Researcher: The target is a SigE family RNA polymerase sigma factor.

Target sequence: MARRDPVAFTEFVAARSGALHRTAYLILGDHAMAQDLVQEALTKTYVAWPRLREVANAEAYTRRVIATTAISWARRRSWHERPTEEIPERQVPTESDAVATRSWLWQELQRLPARQRAAVVLRYYDDLTEAQTAAAMGCAVGTVKSQVSTGLKRLREQLGDDVDLFSPAATVPNDSNSNDKVVSR

Starting binder: MDPEPIFEQVEKALKEIIEEAKKEGDEELIKDMEEGQKEIKEIRELYRKEGFSEEFKKRLNEYYAKMSQFAHTGSGLIWALVVYLSVLRKEANQ

This is the structural model for those sequences.
């Protein structure tokens, strides 16, 4: 009964939207696309709300929609490029500034193939287990293991073995005012 | 479906957003959300008179676009508000 209550849905969204948006942004690399994705996922969660018995089920469902859709959108963008936020040309930081290192980590994360990027984000920025990550991505645990292993190897090749890949998450620009028009429906 | 419960949730979310904005002294957000309250009430009355008419759809779409621009403010209540509007839009366009 409580899970069918519209008030409970509002509370769920208010509590979770920030984290969900950050997950979408880390996978997509574009604030406007992340906003559109999160709103679409939450709309689907609202429609599914009567059959989601617990808040944990609602969060897992929403994360699955976000992850699978973000991977799909990111793959289509790389094949049929649309105007989006550009990833700067690769540059090795010339200074050991913590801000420059986080920006460089974010840039290298965006250069990973979409599935590898999603797996790394879910495992290490969202702290999901391998099983939870597999559920969110709609794939086998072995696939998660391989995607994470390959993704981390590529990050270490660019950033060095001594860089702490799991310190504060890749810097997410705080300027959402720069968002362009909504990508196509 | 009956859209009246969704209208009720939109109006409730706006009231809560305004109360939070008042506590924070965000005068610009208060003004914008109070405008939003007036507009959604007009759209709700239009539904009661005409149902999902073309004029209703036009006004709802404009309102949805306007309110969506506030999602960047970081308030989770605005995210919920926009989701409710999205559900109304989908229902009206069937």
């Amino acid at each position: 009964m409580a899970r069918r209550d519209p008030v409970a849905f509002t509370e769920f969204v208010a509590a979770r939207s920030g984290a969900l948006h950050r997950t979408a942004y880390l996978i997509l690399g574009d604030h406007a696309m992340a906003q559109d994705l999160v709103q679409e996922a939450l709309t689907k969660t609202y429609v599914a709300w009567p059959r989601l018995r617990e808040v944990a089920n609602a969060e897992a469902y929403t994360r699955r929609v976000i992850a699978t859709t973000a991977i799909s959108w990111a793959r289509r963008r790389s094949w049929h490029e649309r105007p989006t936020e550009e990833i700067p040309e690769r540059q090795v930081p010339t200074e050991s500034d913590a801000v420059a290192t986080r920006s460089w980590l974010w840039q290298e994360l965006q250069r990973l193939p979409a599935r590898q990027r999603a797996a790394v984000v879910l495992r290490y920025y969202d702290d999901l287990t391998e099983a939870q990550t597999a559920a969110a991505m709609g794939c086998a645990v072995g696939t998660v293991k391989s995607q994470v292993s390959t993704g981390l190897k590529r990050l270490r090749e660019q950033l060095g073995d001594d860089v702490d890949l799991f310190s504060p998450a890749a810097t997410v620009p705080n300027d959402s005012n720069s968002n362009d028009k909504v990508v196509s429906r | 479906m009956d859209p009246e419960p969704i209208f009720e949730q939109v109006e409730k979310a706006l009231k809560e957003i305004i109360e939070e904005a008042k506590k924070e002294g965000d005068e610009e957000l208060i003004k914008d959300m109070e405008e939003g309250q007036k507009e959604i009430k007009e759209i709700r009355e239009l539904y009661r008179k005409e149902g999902f008419s073309e004029e209703f759809k036009k006004r709802l779409n404009e309102y949805y676009a306007k309110m969506s621009q506030f999602a960047h403010t970081g308030s989770g209540l605005i995210w919920a508000l926009v989701v409710y509007l999205s559900v109304l839009r989908k229902e009206a366009n069937q």

Modeller: All structures and binding outcomes here are computed predictions, not measurements.

Researcher: What does I6W/G76W/V83W do to the binder?

Modeller: Binder I6 grazes target Y46, G76 skims target V13, A14 and S17, and V83 rests against target F9 and L42. The variant ranks far lower, with no reliable bound pose. Three tryptophans probably crowd the interface, though their effects cannot be separated.

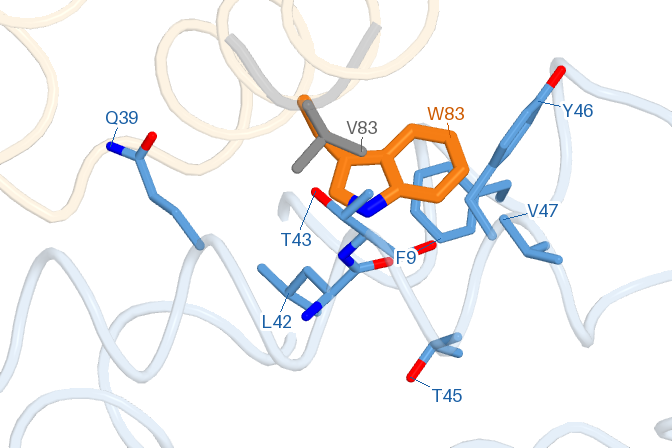
V83W laid onto the earlier pose near target F9 and L42, with the old side chain gray, the new one orange and target residues blue. Only one of the repeated predictions is pictured each time, with dashes for its possible hydrogen bonds; only those that persist from model to model count as bonds in the text.

Researcher: And Y64H, in helix 3?

Modeller: The tyrosine lightly touches target Q39. The mutant is predicted to bind better and becomes the incumbent, the design that further mutations build on. Histidine touches Q39 just as lightly, while binder S86 gains contact with target T43, so the benefit may be indirect.

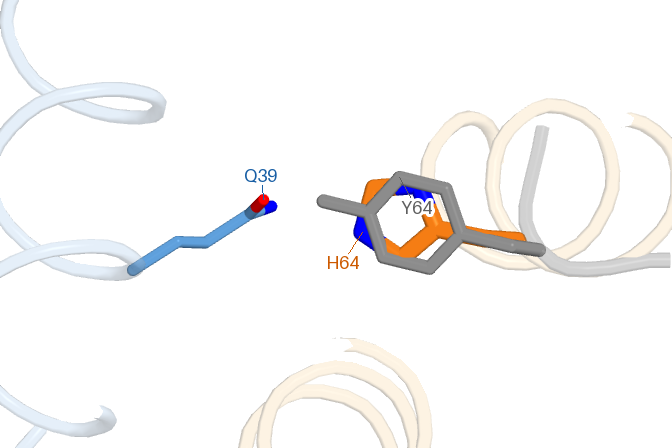
Y64H beside target Q39.

Researcher: What about Q9E/S68Q/K90Y?

Modeller: Binder Q9 lies against target P6, the S68 backbone hydrogen-bonds to target Q35, and K90 has no steady partner in the incumbent. Predicted binding is about unchanged, so these are not kept. The contacts persist and Q68 adds a hydrogen bond to target D36, without net benefit.

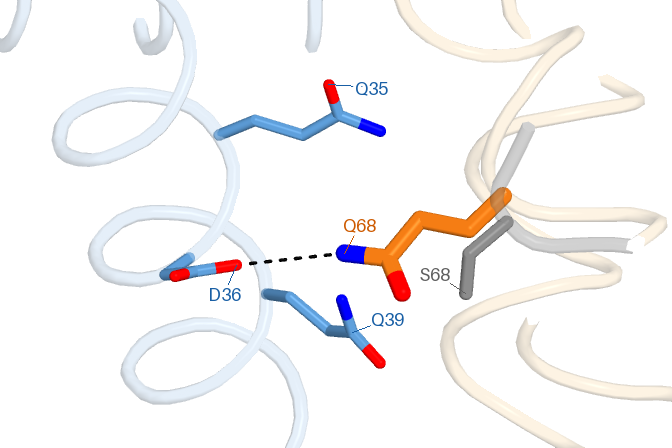
S68Q with target Q35, D36 and Q39.

Researcher: How does V83F fare?

Modeller: This helix 4 valine nestles against target F9 and L42. Predicted binding is far weaker, and no dependable pose emerges. Phenylalanine is also hydrophobic, so size is the likely problem, consistent with the earlier tryptophan variant.

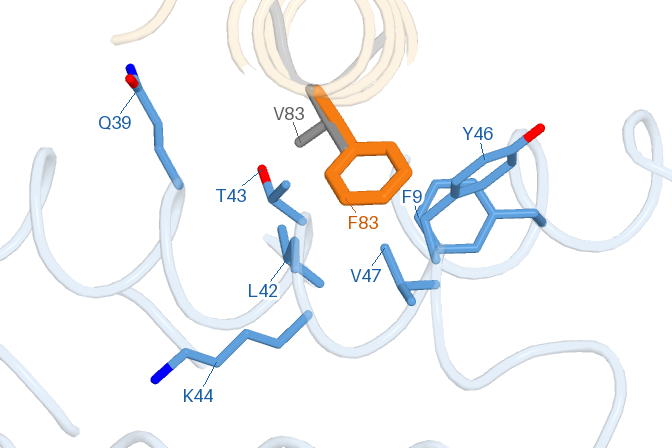
V83F laid onto the earlier pose near target F9, L42 and Y46.

Researcher: And next door, Y84S?

Modeller: The tyrosine contacts target F9 and Y46 and hydrogen-bonds to target T10 and the P6 backbone. Serine ranks far lower, and the binder cannot be placed reliably. It removes the ring and is probably too short to keep either hydrogen bond.

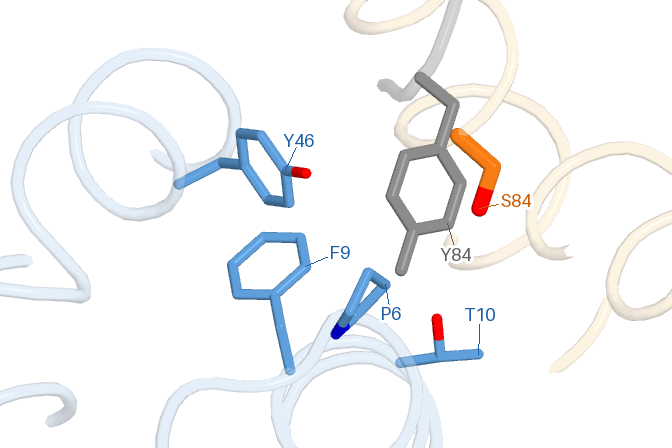
Y84S with target P6, F9, T10 and Y46.

Researcher: What happens with Q9W/A71T/S86Q?

Modeller: Binder Q9 meets target P6, A71 brushes target Q35, and S86 sits against target T43. The combination is computed to be strongly unfavorable. W9 shifts to target T10, T71 hydrogen-bonds to Q35, and Q86 stays on T43. These contacts do not explain the drop.

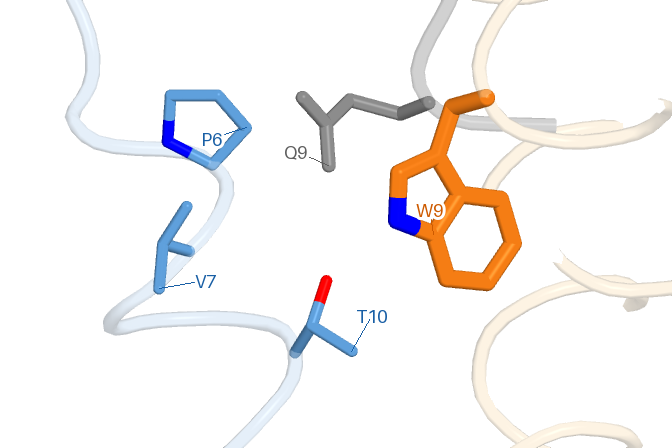
Q9W near target P6, V7 and T10.

Researcher: What about G76D?

Modeller: This helix 4 glycine lies close to target V13, A14 and S17, hardly touching them. The mutant is predicted to bind far worse and has no convincing pose. There is probably too little room for a side chain, particularly a charged one.

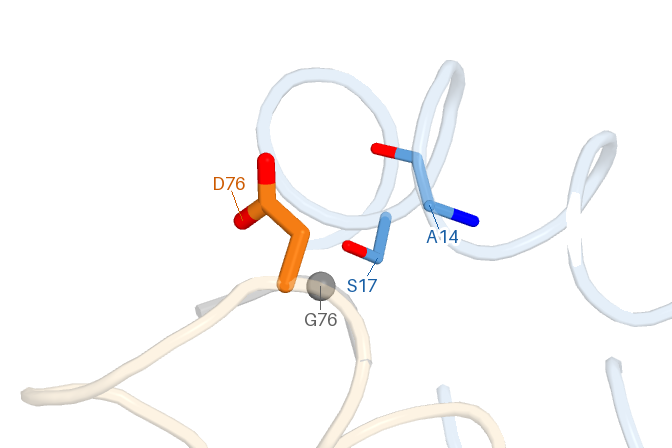
G76D beside target A14 and S17.

Researcher: How does Y84F compare with the incumbent?

Modeller: The tyrosine offers its ring to target F9 and Y46, and hydrogen bonds to target P6 and T10. Phenylalanine ranks far lower. It contacts P6, F9 and Y46 but makes neither bond. Binder A71 gains contact with target Q35, and V83 replaces S86 against target T43. Since only a hydroxyl is removed, a polar group here appears important.

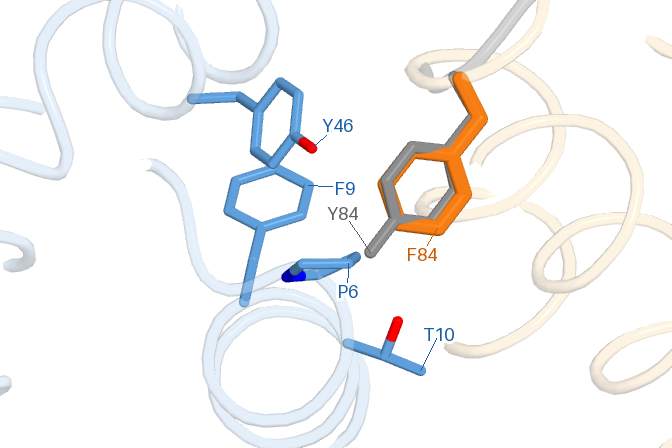
Y84F among target P6, F9, T10 and Y46.

Researcher: And Q9W alone?

Modeller: The helix 1 glutamine leans on target P6. Predicted binding is much weaker, so this mutation could account for the drop with Q9W/A71T/S86Q. Tryptophan still meets P6, leaving the cause unclear, though its bulk may suit the site poorly.

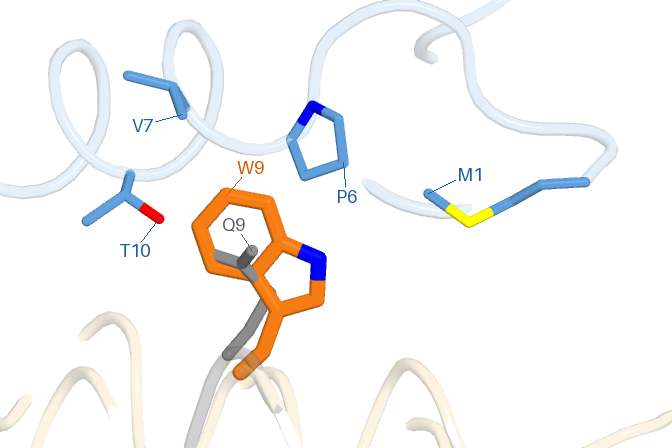
Q9W with target M1, P6, V7 and T10.

Researcher: What does A80M do?

Modeller: The alanine, in helix 4, fits against target T10 and V13. Methionine is computed to be highly unfavorable, with no trustworthy pose. Its longer side chain probably holds the helices apart.

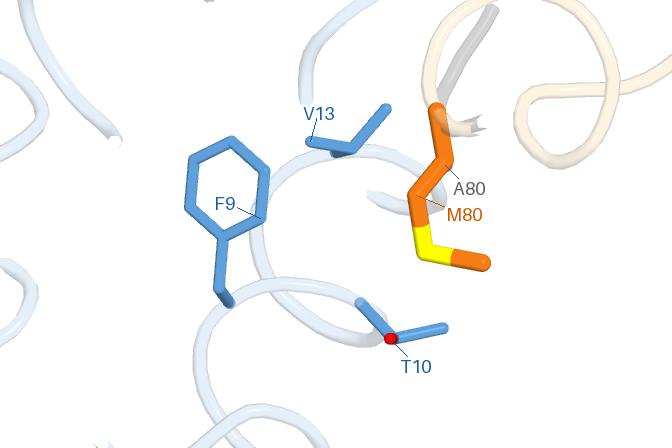
A80M near target F9, T10 and V13.

Researcher: And its neighbor, W79H?

Modeller: The tryptophan spans target S17, H21, Q35, V38 and Q39. The mutant is predicted to bind worse. Histidine keeps only S17, and binder S86 loses target T43. The smaller ring apparently cannot bridge this broad patch.

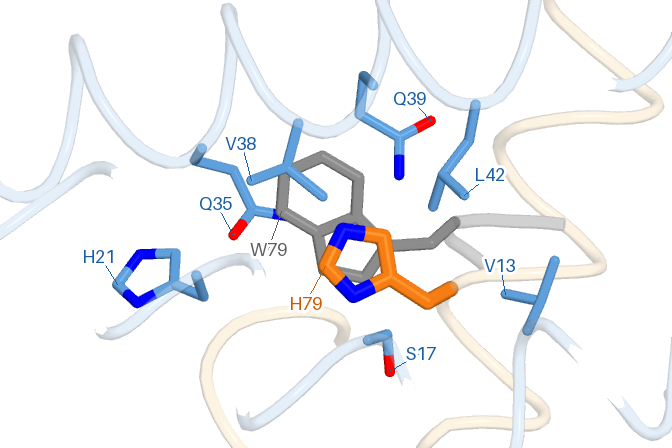
W79H with target S17, H21, Q35, V38 and Q39.

Researcher: How does the trial of Q9Y/G76V/K90I go?

Modeller: Binder Q9 contacts target P6, G76 skims target V13, A14 and S17, and K90 lacks a steady partner. The variant ranks far lower and yields no reliable pose. Crowding at position 76 would fit the G76D result, but the other mutations may contribute.

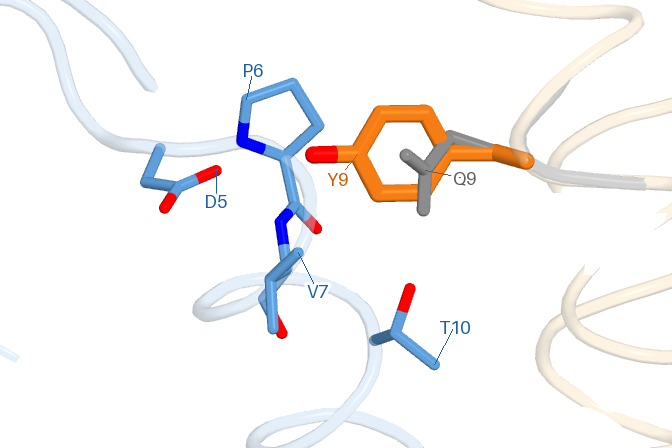
Q9Y laid onto the earlier pose near target P6, V7 and T10.

Researcher: What about S86T?

Modeller: The helix 4 serine rests on target T43. Threonine ranks about the same, so serine stays. The T43 contact loosens, and target P6 loses both its contact with binder Q9 and its backbone hydrogen bond from binder Y84. That suggests the tyrosine's bond to target T10 matters more.

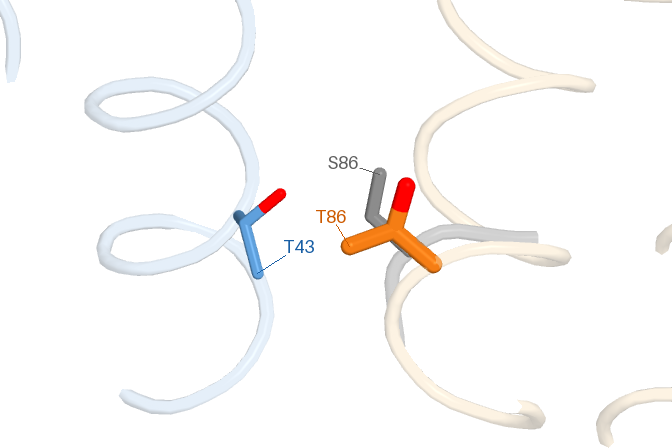
S86T beside target T43.

Researcher: And K12F/G76F/Y84V?

Modeller: Binder K12 grazes target V7, and G76 grazes target V13, A14 and S17. Y84 engages target P6, F9, T10 and Y46. Predicted binding is far weaker, with no credible pose. Bulk at 76 and lost hydrogen bonding at 84 are both plausible causes, but this trial isolates neither.

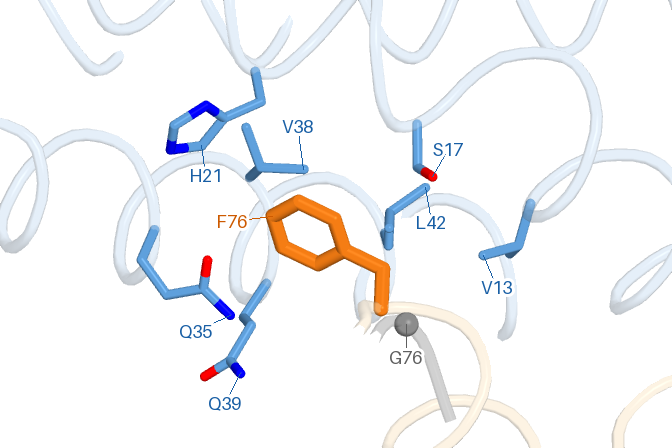
G76F near target V13, S17, H21 and V38.

Researcher: What does A71L do?

Modeller: This helix 3 alanine only just reaches target Q35. Leucine ranks higher and joins Y64H in the incumbent. It settles against Q35, although binder A80 loses target T10 and S86 loses target T43. The longer side chain probably fills spare room beside the glutamine.

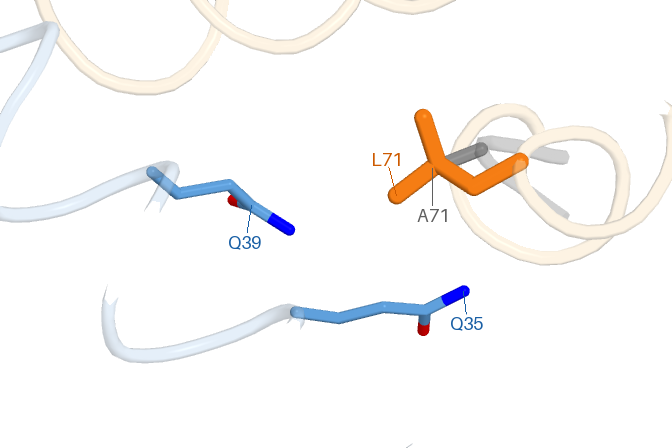
A71L with target Q35 and Q39.

Researcher: How about Y84N/K90Y/E91I?

Modeller: Binder Y84 lies against target F9 and Y46 and hydrogen-bonds to target P6 and T10. K90 now brushes target T43, while E91 has no steady contact. The variant is predicted to bind better and becomes the incumbent.

N84 keeps only the T10 hydrogen bond, Y90 covers target T43 and V47, and I91 finds no steady partner. Binder P5 gains target P6, Q9 gains target V7 and T10, and A80 loses target V13. Asparagine may preserve the key polar link while new packing offsets the lost ring. No single mutation can take the credit, and K90Y also appears in the earlier neutral combination.

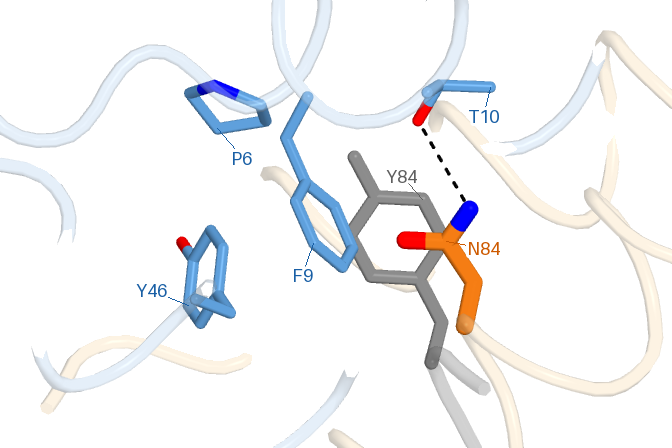
Y84N with target P6, F9, T10 and Y46.

Researcher: Which design ranks highest overall?

Modeller: The one carrying Y64H/A71L/Y84N/K90Y/E91I. It is predicted to bind far better than the start, and its interface is modelled with confidence.

Final binder: MDPEPIFEQVEKALKEIIEEAKKEGDEELIKDMEEGQKEIKEIRELYRKEGFSEEFKKRLNEYHAKMSQFLHTGSGLIWALVVNLSVLRYIANQ

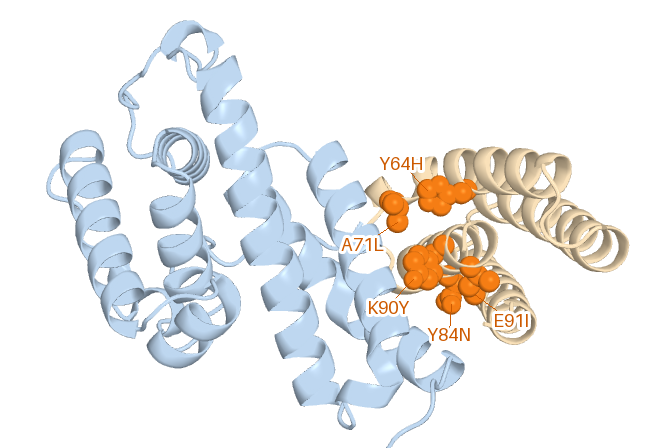
The whole final complex, with the target pale blue, the binder pale orange and side chains that differ from the start as orange spheres.

Researcher: What does this target want from a binder?

Modeller: The predictions favor a closely fitted helix 4. That means a large aromatic at 79 spanning target S17, H21, Q35 and V38, a compact hydrophobic residue at 83 against target F9, V13 and L42, and very small residues at 76 and 80. Position 84 appears to need a side chain that hydrogen-bonds to target T10. Binder V82 and V87, never varied, add packing against target Q39 and target F9, T43 and Y46, respectively.

Around that core, the predictions favor leucine at 71 against target Q35 and histidine at 64, which in the final model joins binder S86 in hydrogen-bonding to target Q39. That model also has glutamine at 9 bonding to target T10, and tyrosine at 90 over target T43 and V47, though the tyrosine's own contribution is unresolved.

They disfavor bulk at 80 or 83, replacing the glycine at 76, tryptophan at 9, a smaller ring at 79, and residues at 84 that give up the bond to target T10.